Redesigning a minibinder against a DUF4252 protein

The target is a DUF4252 domain-containing protein from a Bacteroidales bacterium, and the sequence here may be just one domain of it. Its site combines helices and strands rich in nonpolar residues with several loops.

Target sequence: MKKIVLLLLLTMFSFSAIGANKGNVDTTLARVSSKLNIESVKMDGSLFKMMMPLMGIDRKTRKAFKAMNIEEIIITDLKDESEEIISKVIGYITGALEADGYAKGPQQESASETEAEEIKADAFALVEEEIVRGLAIHTYFPKAGFLCIRCSMKVSELEEIVNALMPE

Starting binder, 74 residues: MKDLLFSLKFKAKEFFFKIIDKDSYVKYLKKEGIDEPPSPDEPAFIEFGKKVFIKLLSIALKSLYEAYKDGKIN

Structure prediction before any mutation:
Amino acid sequence: MKKIVLLLLLTMFSFSAIGANKGNVDTTLARVSSKLNIESVKMDGSLFKMMMPLMGIDRKTRKAFKAMNIEEIIITDLKDESEEIISKVIGYITGALEADGYAKGPQQESASETEAEEIKADAFALVEEEIVRGLAIHTYFPKAGFLCIRCSMKVSELEEIVNALMPE
Amino acid sequence: MKDLLFSLKFKAKEFFFKIIDKDSYVKYLKKEGIDEPPSPDEPAFIEFGKKVFIKLLSIALKSLYEAYKDGKIN
């Protein structure tokens, strides 16, 4: 192998890790999956739209999902991992979110009538020119996981979308 | 045509399987009065997965809306 080719590859990796604000999350998720053998699911936005009526999601909720303009959803499932692995993976993903310019919102909880439905989550958003380009959700209960959503949702529509997803 | 519809239903189950904690799903079934120890039935499994996913999204978006309203995110 020529030294010039190796140097170019190292430069490309360094440039991707340092100079690209977008895509650090995707790169990190891919490394977590391959290096730690952690299962994840990737869902294309158009496939998600086709699934919604088949799953019986009501019209109000589907309208909210359409307004989000979801392009991709990636679920990183940590529920079968040790606490050590979970902590390490969370550190990797949150570090990548920060490097990509995500900002963290206040922690939220959704208590239910049963402990099995109690949900605690941290939310992260990448906002550029009043458009939410990315949404990441770190779940704490019942098991740890990360939901990473690439989208193009207008901040001006955020209140309407939130109200539509809270049907009570 | 049938193959596409079947593939979409299978992918929906796979998607929600990653969201749903098994212990939480069992507790949900018991709370709803379902005592049988079934393998995940598509209707009940999908219904529970929808609830969890929508709650996760509503929690996250409410957090961002509050932060935006308070001027903490621009």

All structures and binding effects described here are predicted by computer, and none is measured in a laboratory. Each candidate makes substitutions in the best design so far and is ranked against it.

1. Binder Lys50, in helix 3, hydrogen-bonds to the backbone of target Met55 and Gly56 and touches Met55 and Ile57. What does K50R do? The candidate ranks better, and Arg50 is carried forward. It keeps the bond to Met55 and lies along Gly56 and Ile57. Its longer side chain may suit this loop, though the contacts offer no clear explanation.

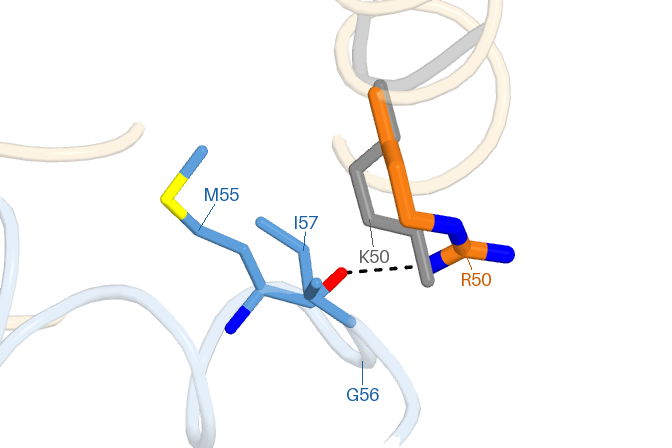
K50R beside target Met55, Gly56 and Ile57, with the old side chain gray, the new one orange and target residues blue. In every panel, a dashed line is a polar contact in that particular model; the text follows the consensus of the predictions, so the two can differ.

2. In binder helix 1, Phe16 rests on target Met55. How does F16V fare? It ranks worse. Valine hardly reaches Met55, so the position probably needs a longer side chain to cover that greasy surface.

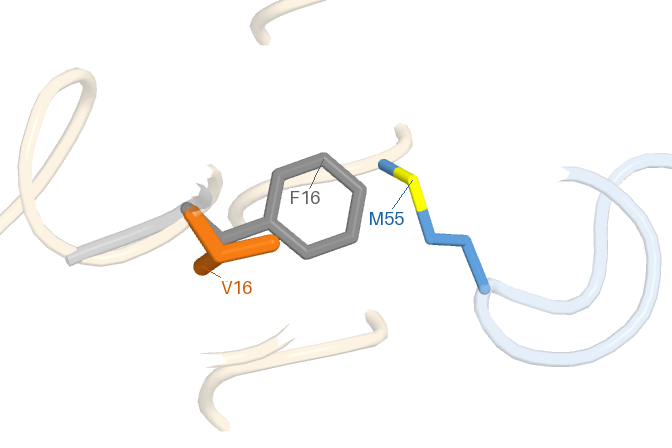
F16V and target Met55.

3. Binder Ile19, also in helix 1, sits against target Ile75. What follows from I19D? The ranking is far worse. No reliable bound arrangement emerges, so there are no new contacts to read. The likely cost is putting a charge, which prefers water, against a nonpolar strand residue.

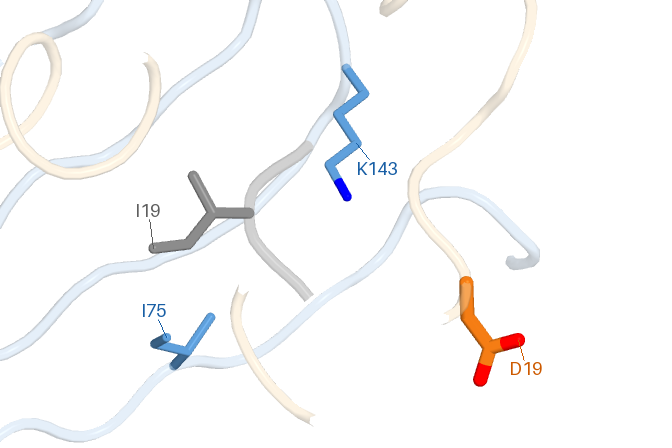
I19D laid onto the earlier design's pose, with target Ile75 and Lys143.

4. Binder Lys9 in helix 1 has no lasting target contact, while Lys27 in helix 2 forms a salt bridge with target Glu115 and touches Ala116. What happens with K9L and K27F? Together they rank worse. Leu9 finds target Leu54, and Phe27 leaves both former partners for Phe141. Losing hold of their loop may be the cost, but neither substitution is tested alone.

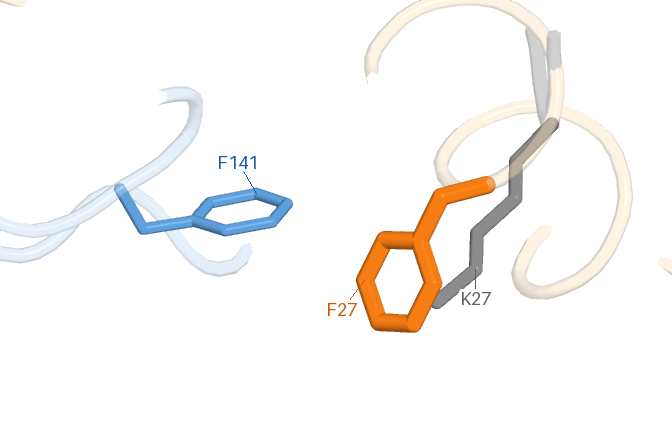
K27F and target Phe141, with the old binder laid onto the new pose.

5. Binder Phe16 meets target Met55, and Asp21, in a loop, meets Pro142 and Lys143. In binder helix 3, Leu64 touches target Ala125, Val132 and Leu158, and Glu66 hydrogen-bonds to Gln108. Where do F16L, D21M, L64Y and E66I lead? This candidate ranks far worse. Leu16 retains Met55, Met21 retains only Lys143, Tyr64 adds Val127, and Ile66 loses the hydrogen bond. Tyrosine might crowd a snug nonpolar site, but the contacts single out no cause.

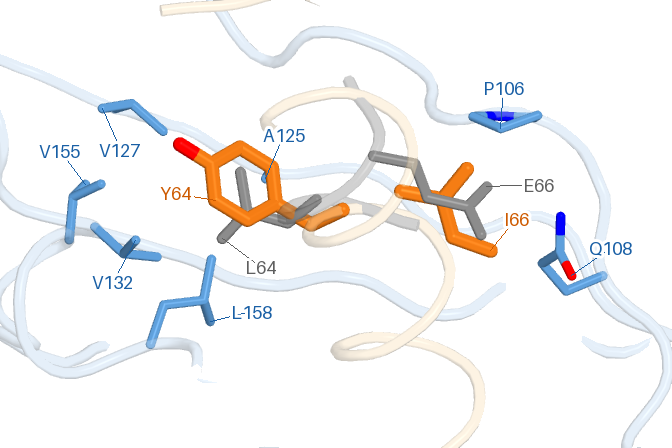
L64Y and E66I among target residues including Gln108, Ala125, Val127, Val132 and Leu158.

6. In binder helix 3, Val52 only grazes target Ile119, and Leu57 contacts Phe65 and Ile149. What is the effect of V52I with L57V? The pair ranks better and joins the best design so far. Ile52 now presses on Ile119, while Val57 keeps Phe65 and trades Ile149 for Met68. Adding a carbon at one position and removing one at the other may seat the helix more closely.

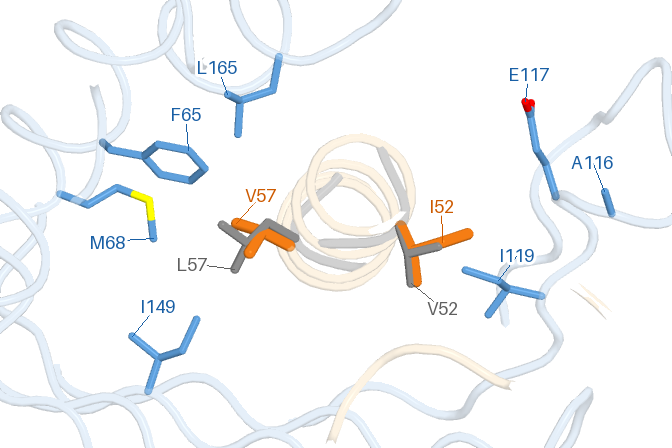
L57V and V52I with target residues including Phe65, Met68, Ile119 and Ile149.

7. Binder Asp21 lies against target Pro142 and Lys143. How does D21S compare? The ranking is about the same, so Asp21 stays. Serine keeps only Pro142, which suggests that neither the negative charge nor this contact with Lys143 adds much.

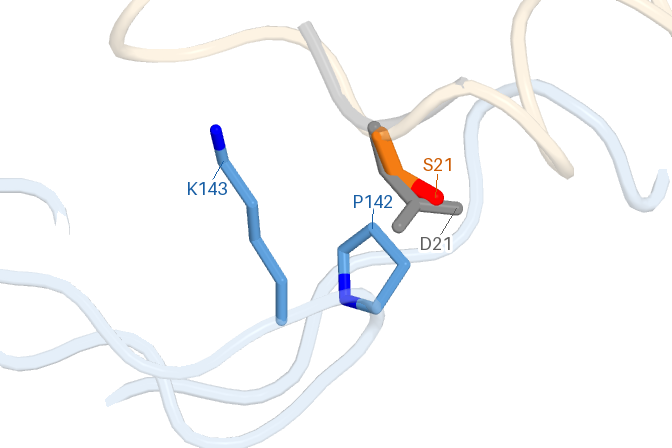
D21S beside target Pro142 and Lys143.

8. Ser24 in binder helix 2 touches target Ala116. What comes of S24Q? It ranks about level and is not kept. Glutamine hydrogen-bonds to the backbone of target Glu115, Ala116 and Glu118 and also reaches Pro142. These bonds may merely replace ones the loop would make with water.

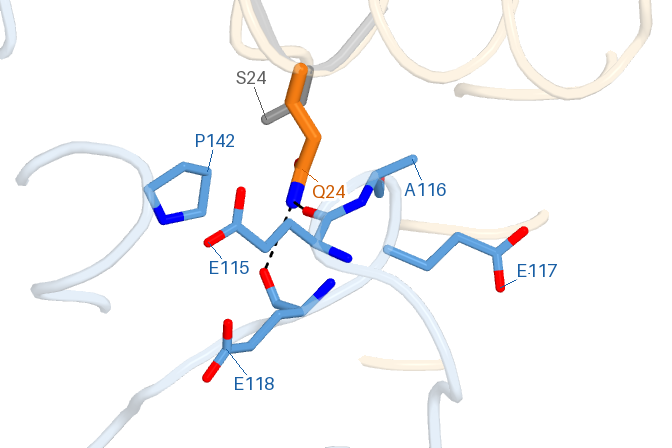
S24Q with target Glu115 through Glu118 and Pro142.

9. Binder Tyr28 in helix 2 brushes target Ala116 and Glu117. Binder Arg50, in the current model, bonds to the backbone of target Met55 and Gly56 and touches Gly56 and Ile57. How do Y28F and R50H fare? They rank worse. Phe28 only skims Ala116, and His50 keeps Met55 and Ile57 but loses Gly56. Histidine's shorter reach is a plausible cause, though the missing tyrosine hydroxyl could also matter.

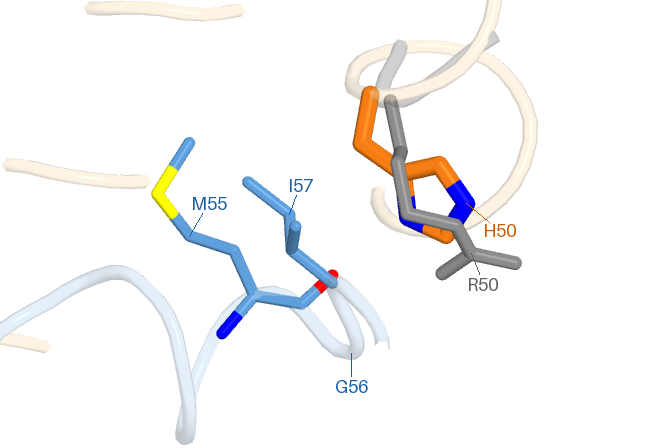
R50H beside target Met55, Gly56 and Ile57.

10. Binder Lys18 in helix 1 touches target Val41 and Ile75 and has a backbone hydrogen bond with Lys143. In binder helix 3, Phe48 meets target Ala116, Lys51 grazes Glu117, and Lys55 touches Ser110 and Ile119 while holding Glu117 by a salt bridge and a backbone bond. What do K18W, F48V, K51G and K55Y do? The result ranks far worse. Trp18 contacts Glu39, Val41 and Asp77, losing Ile75 and Lys143. Val48 and Gly51 have no steady partner, and Tyr55 keeps only Ile119. These losses may add up, and glycine may also loosen the helix.

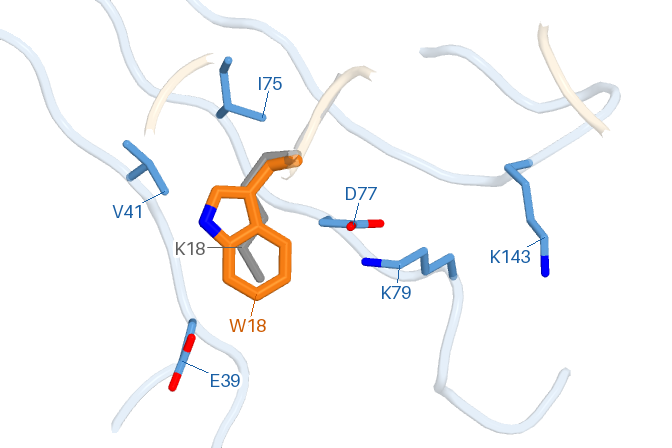
K18W among target residues including Glu39, Val41, Ile75, Asp77 and Lys143.

11. Leu8 in binder helix 1 nestles against target Met50, Met51 and Leu54, and binder Glu66 bonds to target Gln108. What about L8I with E66I? The ranking hardly moves, and neither is kept. Ile8 retains all its neighbors, and Ile66 exchanges the bond for contact with target Pro106. That bond seems dispensable, so E66I alone is unlikely to explain candidate 5.

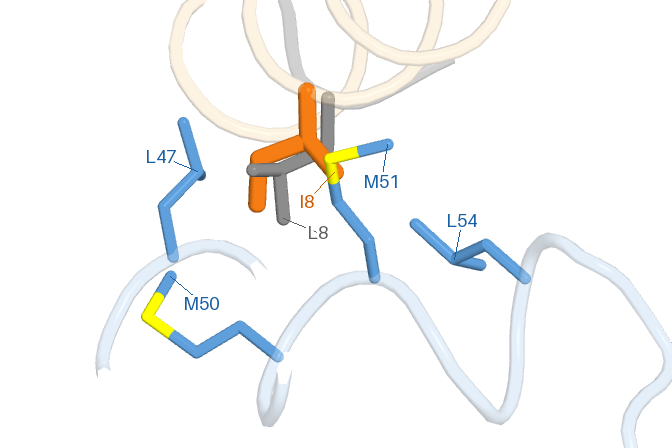
L8I with target Leu47, Met50, Met51 and Leu54.

12. Binder Ile20, in a loop, has a backbone hydrogen bond with target Lys143, and Ile46 in helix 3 leans on target Met55. How do I20A and I46L turn out? Worse is how they rank. Both contacts survive, so they do not explain the drop. Binder Phe15 loses target Met55, which may reflect a subtle change in packing.

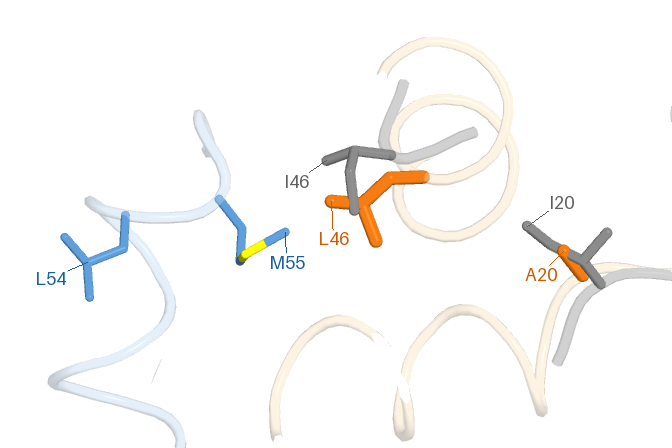
I46L and I20A, with target Leu54 and Met55.

13. Binder Leu8 again starts against target Met50, Met51 and Leu54. What does L8F do? It ranks about the same, so Leu8 remains. The ring keeps these neighbors and adds Leu47. This patch apparently accepts several nonpolar shapes without rewarding extra bulk.

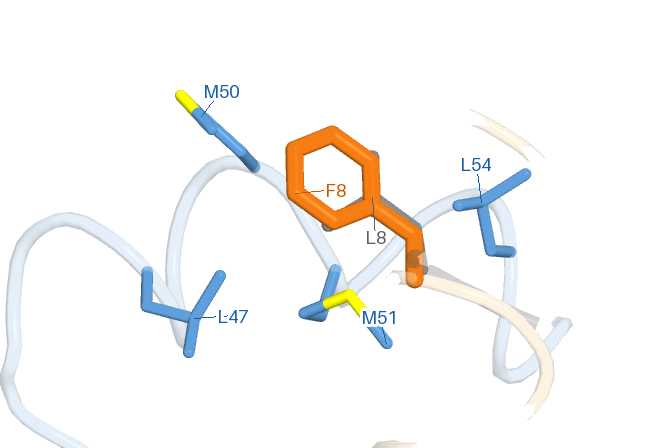
L8F with target Leu47, Met50, Met51 and Leu54.

14. Binder Ile19 touches target Ile75, and Glu66 bonds to Gln108. In binder helix 2, Lys27 and Lys31 form salt bridges with target Glu115 and Glu117 and touch Ala116 and Thr114, respectively. What results from I19L, K27L, K31E and E66K? The candidate ranks better, and all four are carried forward. Leu19 keeps Ile75, Leu27 lies on Glu115 and Ala116, and Lys66 rests on Pro106 and Gln108. Glu31 hydrogen-bonds to Thr114 and the backbone of Glu115 and Ala116, despite the like charge of Glu115. A close fit to this loop may outweigh the lost salt bridges, although no one substitution can take the credit.

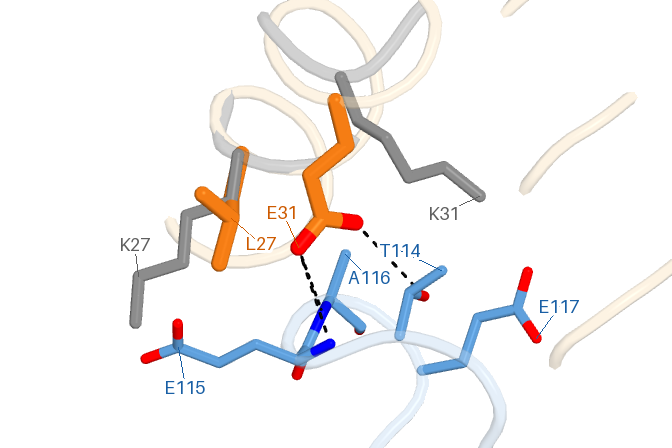
K31E and K27L along target Thr114, Glu115, Ala116 and Glu117.

15. Binder Leu8 now touches target Met50 and Leu54. Binder Lys18 pairs with target Glu39 and contacts Val41, Ile75 and Lys143, Leu19 meets Ile75, and Glu31 holds the Thr114 to Ala116 loop. What do L8F, K18R, L19I and E31Y bring? They rank far worse. The binder shifts position: Phe8 meets Leu47 and Met50, Ile19 only grazes Leu54, and Arg18 and Tyr31 have no stable contact. Phe8 and Ile19 were each tolerated earlier, so suspicion falls on positions 18 and 31, without separating them.

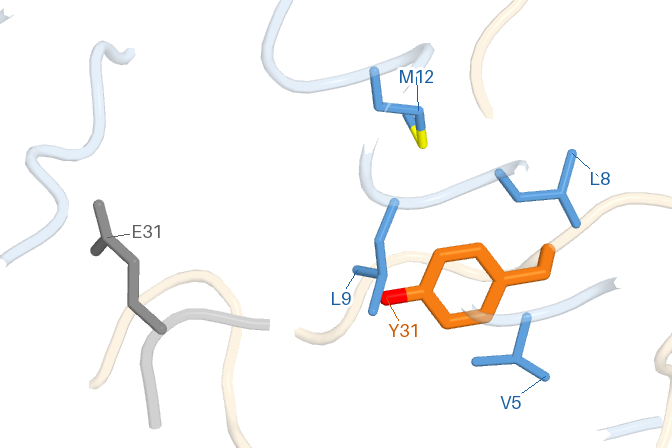
E31Y with target Val5, Leu8, Leu9 and Met12, the old binder laid onto the new pose.

The best design overall is candidate 14, carrying I19L, K27L, K31E, K50R, V52I, L57V and E66K. It ranks far better than the start, and its interface is predicted with confidence.

Final sequence: MKDLLFSLKFKAKEFFFKLIDKDSYVLYLKEEGIDEPPSPDEPAFIEFGRKIFIKLVSIALKSLYKAYKDGKIN

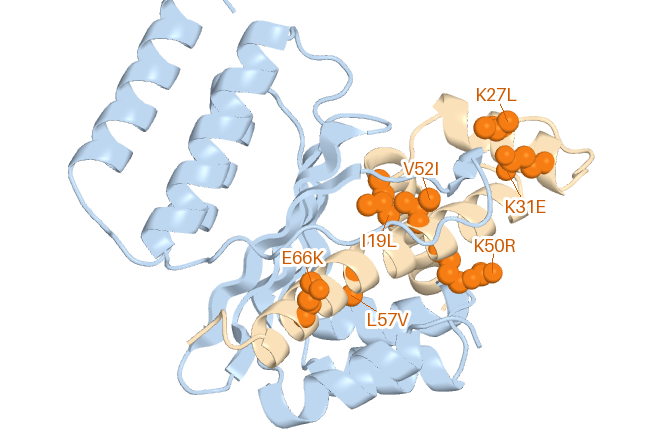
The final complex, with the target pale blue, the binder pale orange and side chains that differ from the start as orange spheres.

For this target, the predictions favor a broad nonpolar interface built from binder helices 1 and 3. Helix 1 needs a large nonpolar residue at 16 for target Met55 and leucine or isoleucine at 19 for Ile75, while position 8 accepts leucine, isoleucine or phenylalanine. Helix 3 does well with Ile52 on target Ile119, Val57 on Phe65 and Met68, and Leu64 among Ala125, Val132 and Leu158. Binder Phe15, Phe53, Leu56, Leu61 and Tyr65 also fill the modelled interface, but are never varied.

At the edges, the favored binder has Arg50 bonding to the backbone of target Met55, and Leu27 and Glu31 against the Thr114 to Ala116 loop. Binder positions 21, 24 and 66 appear more forgiving. The predictions argue against aspartate at binder position 19 and valine at 16. Less certainly, since these come only in combinations, they argue against aromatic rings at 18, 27, 31, 55 and 64, arginine at 18, histidine at 50 and glycine within helix 3.